The starting design is an antibody Fv that sits against the protein component of ribonuclease P, with VL lying across two helices and VH reaching from one of them to a neighbouring strand.

The target sequence: MKLCITSLKNQKEFELINKLGEKFYERYFILVIAKKLPKIFLESKYNTFLGIKVSRKLNKKAVVRNKIKRRIRHLMRIIVNDSNFKAIKFAIIIIPKKGFEEINFSHLQYELSKIILRNIY

The starting design: VH: QVQLVQSGAEVKKPGASVKVSCKGSGYNFRFPDVHWVRQAPGQRLEWIGEINPRRGRTKYNQKFKGRVTLTVDISASTAYMELSSLRSEDTAVYYCARHWYSPSSDIWGQGTLVTVSS VL: DVVMTQSPLSLPVTPGEPASISCRSSQSLRTSLGTIFLNWYLQKPGQSPQLLIYGASFRLSGVPDRFSGSGSGTDFTLKISRVEAEDVGVYYCMQDLTIPYTFGQGTKVEIK

This is the structural model for those sequences.
Amino acid sequence: MKLCITSLKNQKEFELINKLGEKFYERYFILVIAKKLPKIFLESKYNTFLGIKVSRKLNKKAVVRNKIKRRIRHLMRIIVNDSNFKAIKFAIIIIPKKGFEEINFSHLQYELSKIILRNIY
Amino acid sequence: QVQLVQSGAEVKKPGASVKVSCKGSGYNFRFPDVHWVRQAPGQRLEWIGEINPRRGRTKYNQKFKGRVTLTVDISASTAYMELSSLRSEDTAVYYCARHWYSPSSDIWGQGTLVTVSS
Amino acid sequence: DVVMTQSPLSLPVTPGEPASISCRSSQSLRTSLGTIFLNWYLQKPGQSPQLLIYGASFRLSGVPDRFSGSGSGTDFTLKISRVEAEDVGVYYCMQDLTIPYTFGQGTKVEIK
Repeated sequence: MKLCITSLKNQKEFELINKLGEKFYERYFILVIAKKLPKIFLESKYNTFLGIKVSRKLNKKAVVRNKIKRRIRHLMRIIVNDSNFKAIKFAIIIIPKKGFEEINFSHLQYELSKIILRNIY
Repeated sequence: QVQLVQSGAEVKKPGASVKVSCKGSGYNFRFPDVHWVRQAPGQRLEWIGEINPRRGRTKYNQKFKGRVTLTVDISASTAYMELSSLRSEDTAVYYCARHWYSPSSDIWGQGTLVTVSS
Repeated sequence: DVVMTQSPLSLPVTPGEPASISCRSSQSLRTSLGTIFLNWYLQKPGQSPQLLIYGASFRLSGVPDRFSGSGSGTDFTLKISRVEAEDVGVYYCMQDLTIPYTFGQGTKVEIK
């Protein structure tokens, strides 16, 4: 399997995408989606650049925060492997809100896929 | 309380234009998309287009090519749909609805009757 | 444009009995992810449409569990296990996979 997705590397990259991206405020998460990317991303072999911000205010337990991050990474891998997500480069930051960890996976997949499809392709 | 409140009924002659307003309250107007849908008497619902208030980006049903313009006034929390070159078949109830990305936030205005007659 | 076809167009029911509404799309509404872009709306007399079911089978919060949606690809069904008086109105299926988003003709459910 060829990897199409990688993580944002550092705080500077997060700040850059947060500045450039469109924000979507949803019930269980906030998204920042940028599709006009700076040169450092365009030169990469990856097509999707993922940031995940799970604050300690959301949940103080690191085990829970890490579980949320794994869930988001899994969702994004499924979504970007869809044949509808072609060679368009984009960056996305996902900021889960209260209740995210309790939500049905198919519901989250539906909402996230729909926003990405409507705003990138 | 989240709601969308639309402007009142309009009567127009063929060839005129109409501008329907849709005021959102109880939520952050900048973020959800606003969709416009119409329903002619005895007919099915018909999607007109959508606008993202923050980005200003629009998508239109090609059927209305060149006749419909969607706009927003963020400071007034109001979306507008303007339909020009009106014909009698444009007689319908026009609805605004808050976007489809998150079904749990799907809210509709009360509808605006636009009547086009000679 | 994706054509949405409903049947029946008129559905008189006896209170307490089941009802079933069929919807067919002219192309698949299912993505390779398994996400299905099929929705069901109810328009009660004198009211704006309201969403009942999204993604073919997910009930919106607050919608009674007597409503259920099913289907795949191009064929979809809305079932009401036990019709109540407040369920009367016109039911529409709707696809939101591709623009223009399109609705079925509607199915008028009424008490006989």

All structures and binding outcomes here are computational estimates, and none has been measured. Numbering is sequential along each chain, and residues without a VH or VL label belong to the target.

Target Lys114 and Arg118 form salt bridges with VL Asp96, surrounded by the rings of VH Tyr101, VL Tyr101 and VL Phe37. To one side, CDR-L1 meets the helix bearing Ile78, Ile79 and Asp82. To the other, VH Phe31 rests on Tyr25 and VH Arg55 pairs with Glu22. This design is the initial baseline, the best so far, on which a variant is built and against which it is judged.

The first variant combines VH R57I and VL D96Q. VH Arg57 only grazes Glu22, while VL Asp96 holds its salt bridges and a backbone hydrogen bond to Arg118. The pair is likely detrimental to binding relative to the baseline. No reliable pose emerges, but neutral glutamine cannot form salt bridges, which is a plausible cause.

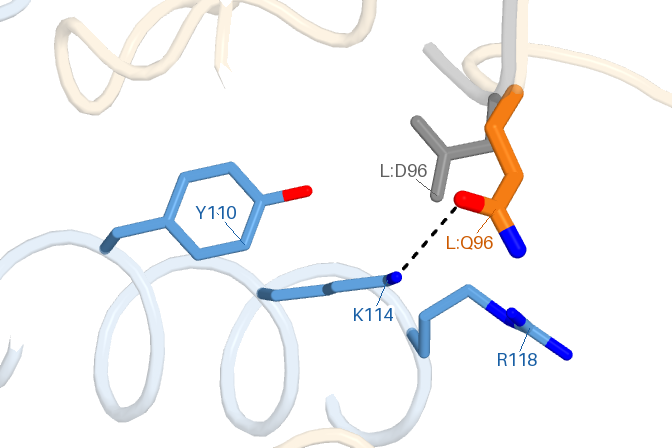
VL D96Q, with the old side chain in gray, the new one in orange, and target Tyr110, Lys114 and Arg118 in blue. In every panel, a dashed line is a polar contact in that particular model; the text follows the consensus of the predictions, so the two can differ.

VH S102W and VL F37Y replace a serine that brushes Glu26 and Glu111 and a phenylalanine lying against Lys114 and Leu117. They may make the binder less potent, according to the prediction. The pose is uncertain, so crowding by the added bulk is only a guess.

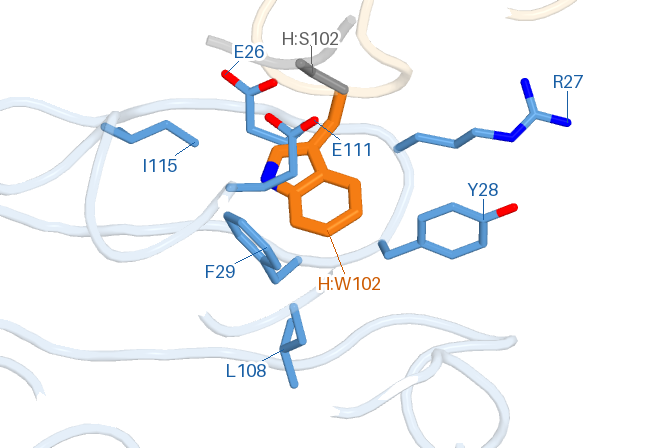
VH S102W among target Glu26, Arg27, Tyr28, Glu111 and Ile115.

VL D96G and VL L97Y alter neighbours in CDR-L3, the bridging aspartate and a leucine at the fringe of Arg118. The computed effect on binding is a probable impairment. New contacts cannot be assigned with confidence, though glycine removes the charge and may loosen the loop.

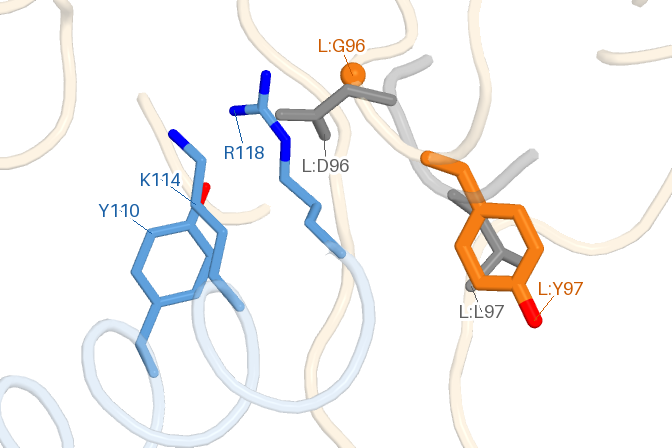
VL D96G and VL L97Y beside target Tyr110, Lys114 and Arg118.

Next come VH Y101E and VL Y101W. The VH tyrosine covers Lys114, Ile115 and Arg118 and hydrogen-bonds to Asn119, while the VL tyrosine leans on Arg118 and hydrogen-bonds to it. If both substitutions are applied, binding is expected to go down. There is no dependable pose, but an extra acid near basic residues may be poor compensation for a fitted ring.

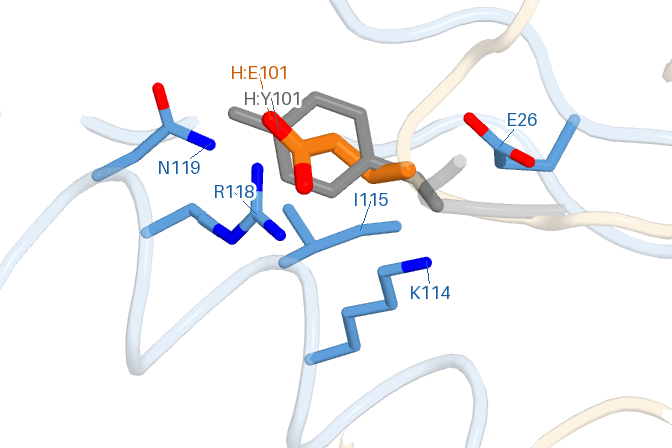
VH Y101E near target Glu26, Lys114, Ile115, Arg118 and Asn119.

VH S104Q changes a serine that just reaches Arg27, and VL D96L changes the partner of Lys114 and Arg118. Together they are predicted to be detrimental to binding. The model settles on no clear arrangement. Leucine resembles aspartate in shape but would presumably leave those positive charges uncompensated.

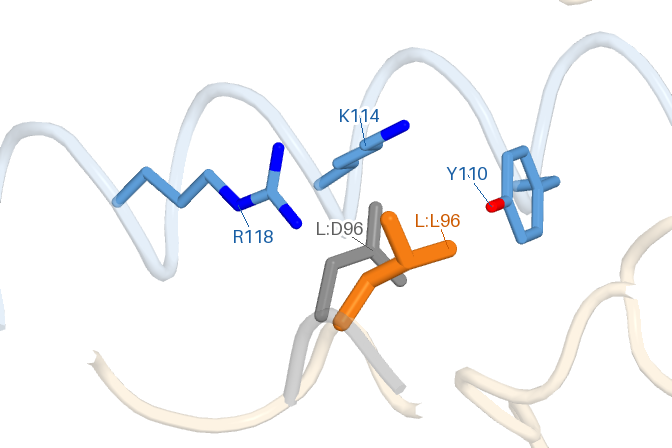
VL D96L facing target Tyr110, Lys114 and Arg118.

VH Y101V and VL G55I replace the ring over Lys114, Ile115 and Arg118 and a glycine in faint contact with Tyr110. Modelling suggests they may render the binder less potent. The pose is again unresolved. Valine probably covers less of the helix, and isoleucine may lack room.

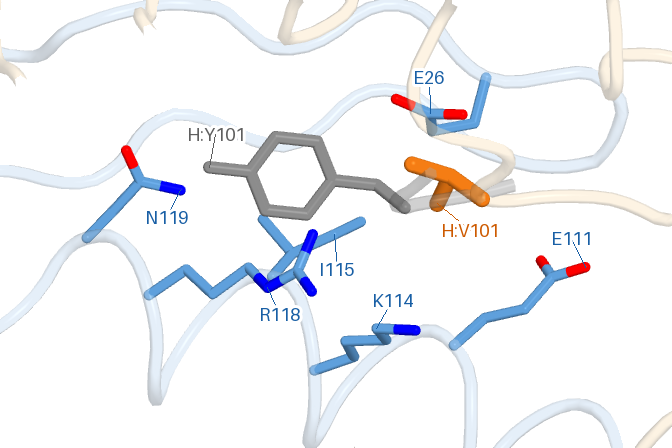
VH Y101V with target Lys114, Ile115, Arg118 and Asn119.

VH R55W and VL D96R act on salt-bridging residues, the first paired with Glu22 and the second with Lys114 and Arg118. The prediction for binding is a probable impairment. No trustworthy structure results, but tryptophan gives up a charge pair, and the new arginine would likely repel its basic neighbours.

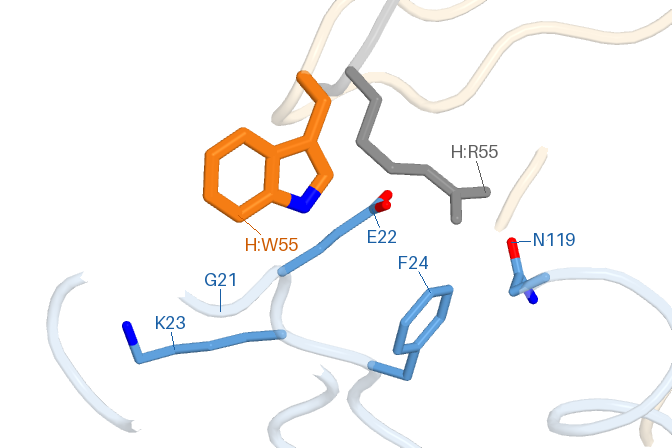
VH R55W alongside target Glu22, Lys23, Phe24 and Asn119.

VH S102H and VL G55W enlarge small residues, the serine skimming Glu26 and Glu111 and the glycine skimming Tyr110. With both in place, binding is predicted to fall. There are no reliable contacts to explain this, although limited space would fit the earlier variants at both positions.

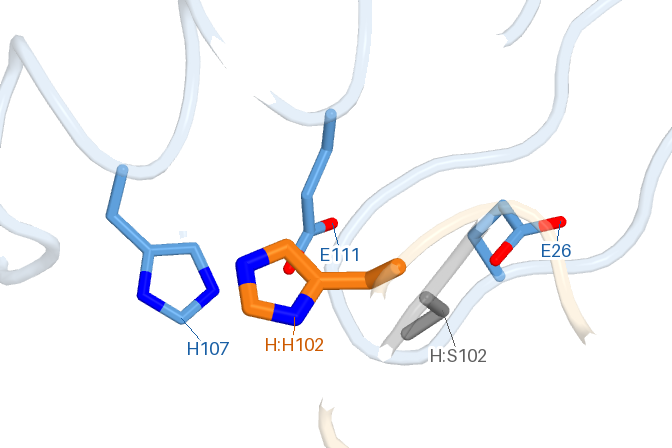
VH S102H laid onto the baseline pose, near target Glu26, His107 and Glu111.

VH P32G replaces a proline with no consistent target contact, and VL T31F replaces a threonine lightly touching Asp82 and Asn84. The pair is predicted to be highly beneficial for binding, and both substitutions enter the baseline.

VL Phe31 now nestles against Phe85, Ser113, Leu117 and Tyr121. VL Leu97 gains contact with Leu117, and VH Arg54 with Tyr25, while VL Ser32 loses its hydrogen bond to Asp82 and VL Leu33 leaves Ile78 and Ile79. Covering a largely hydrophobic patch with a ring is a plausible source of the gain, but the glycine may also help by reshaping CDR-H1, and neither change is tested alone.

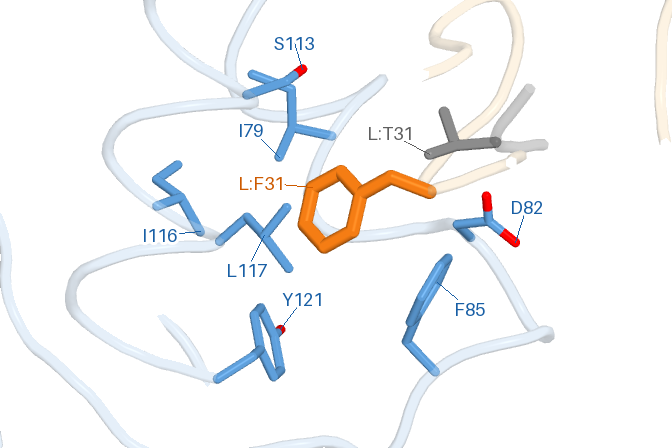
VL T31F amid target Ile79, Phe85, Ser113, Leu117 and Tyr121.

VL F31M and VL L33W change the ring on that patch and a leucine now making backbone hydrogen bonds to Asp82 and Gln109. By prediction, they may leave the binder less potent than the new baseline. VL Met31 retains only Leu117. VL Trp33 spreads over Ile78, Ile79, Asp82 and Phe85 and hydrogen-bonds to Ser113, but VL Asp96 loses its backbone bond to Arg118 and VL Leu97 parts from Leu117. The tryptophan's added contacts apparently cannot repay these losses.

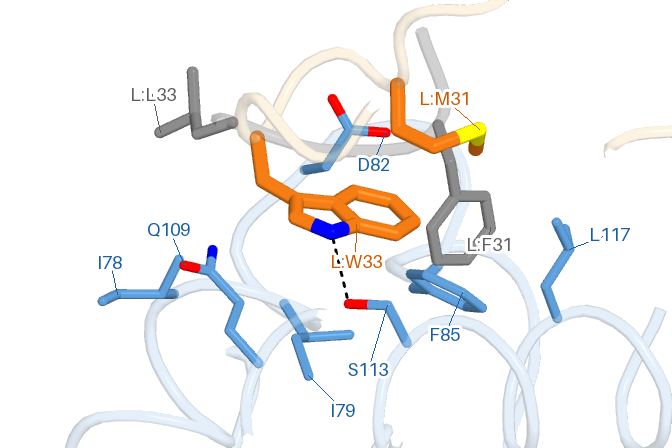
VL L33W and VL F31M with target Ile78, Ile79, Phe85, Ser113 and Leu117.

VH R54A and VH Y101S shorten an arginine resting on Tyr25 and the tyrosine that now spans Glu26, Lys114, Ile115, Arg118 and Asn119. The modelled result is a probable impairment of binding. VH Ala54 still touches Tyr25, whereas VH Ser101 hydrogen-bonds to Glu26 and meets Glu111, giving up the ring's other contacts. VL Phe31 also loses Tyr121. Reduced coverage of the helix would fit every replacement of VH Tyr101 tried.

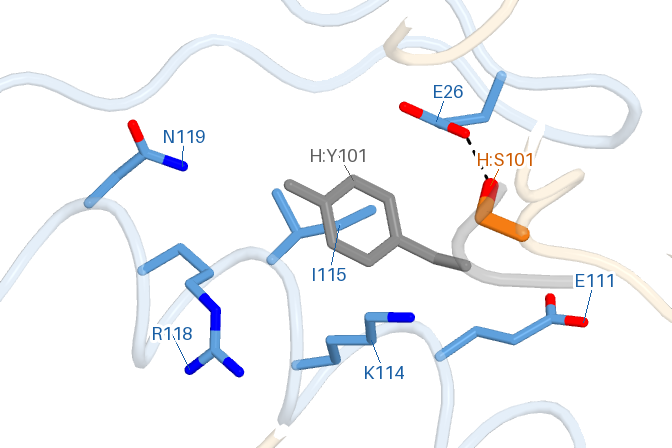
VH Y101S near target Glu26, Glu111, Lys114, Ile115 and Arg118.

VH R54A is now paired with VL F37M, changing the arginine on Tyr25 and the ring against Lys114 and Leu117. If these are applied, binding is expected to stay about flat, and the baseline is kept. VH Ala54 has no stable contact here, while VL Met37 keeps both of the ring's partners and adds Tyr110. VH Ser102 gains backbone hydrogen bonds with Glu26 and Arg27 as VH Tyr101 loses its bond to Asn119. Flexible, nonpolar methionine seems an adequate stand-in, though gains and losses may simply cancel.

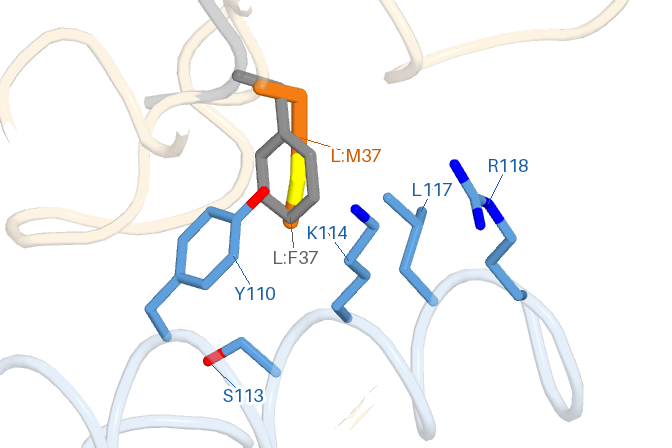
VL F37M against target Tyr110, Ser113, Lys114 and Leu117.

VH S104E replaces a serine now hydrogen-bonded to Arg27, and VL L33K replaces the leucine with backbone bonds to Asp82 and Gln109. The pair is computed as likely beneficial for binding, and both are carried into the baseline.

VH Glu104 makes no lasting contact, and VL Lys33 keeps the same backbone bonds. VL Phe31 adds Ile79 and VL Phe37 adds Tyr110, while VH Arg54 leaves Tyr25. Lysine may suit the negative charge of nearby Asp82, but no salt bridge appears for it, and the substituted residues' own contacts do not explain the gain.

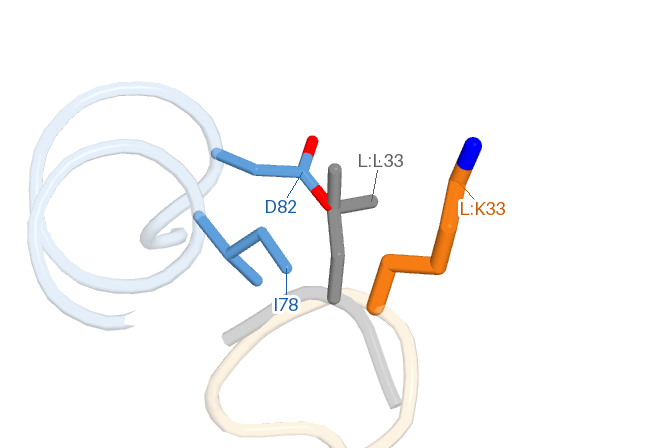
VL L33K beside target Ile78 and Asp82.

VL F31Y and VL Y101W modify the ring among Ile79, Phe85, Ser113, Leu117 and Tyr121 and the tyrosine bonded to Arg118. They may render the binder less potent than the baseline, the model predicts. VL Tyr31 loses Ile79 and Tyr121, and VL Trp101 scarcely reaches Arg118. VH Asp33 gains a salt bridge to that arginine, but VL Asp96 loses its backbone bond to it and VL Phe58 leaves Tyr110. A hydroxyl may be unwelcome in the hydrophobic patch yet useful beside Arg118, though the effects cannot be separated.

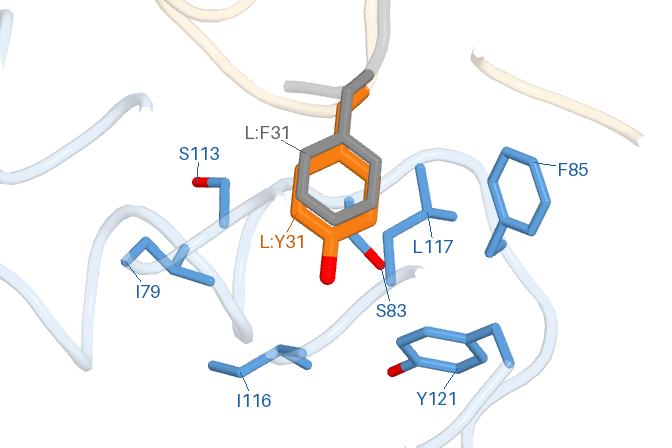
VL F31Y among target Ile79, Phe85, Ser113, Leu117 and Tyr121.

The best design overall carries VH P32G, VH S104E, VL T31F and VL L33K. It has a confidently modelled interface and is predicted to bind far better than the start.

Its sequence: VH: QVQLVQSGAEVKKPGASVKVSCKGSGYNFRFGDVHWVRQAPGQRLEWIGEINPRRGRTKYNQKFKGRVTLTVDISASTAYMELSSLRSEDTAVYYCARHWYSPESDIWGQGTLVTVSS VL: DVVMTQSPLSLPVTPGEPASISCRSSQSLRFSKGTIFLNWYLQKPGQSPQLLIYGASFRLSGVPDRFSGSGSGTDFTLKISRVEAEDVGVYYCMQDLTIPYTFGQGTKVEIK

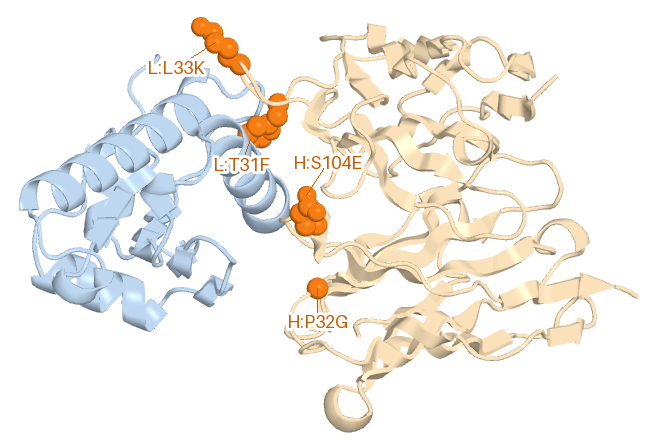
The whole final complex, with the target in pale blue, the binder in pale orange and the side chains that differ from the start as orange spheres.

Because the substitutions come in pairs, lessons about single positions remain inferences. Around target Lys114 and Arg118, the predictions favor an acid flanked by aromatic rings: aspartate at VL 96, with tyrosines at VH 101 and VL 101 supplying both packing and hydrogen bonds. On the hydrophobic patch of Ile79, Phe85, Leu117 and Tyr121, they favor phenylalanine at VL 31, supported by a nonpolar phenylalanine or methionine at VL 37. VL 33 contributes backbone hydrogen bonds and accommodates lysine, while arginine at VH 55 complements Glu22.

The predictions disfavor removing or reversing the charge at VL 96, shrinking VH 101, placing tryptophan at VL 101, using methionine or tyrosine at VL 31, and adding bulk at VH 102 or VL 55. Overall, they favor a binder that keeps the charged centre paired while covering the hydrophobic patch beside it.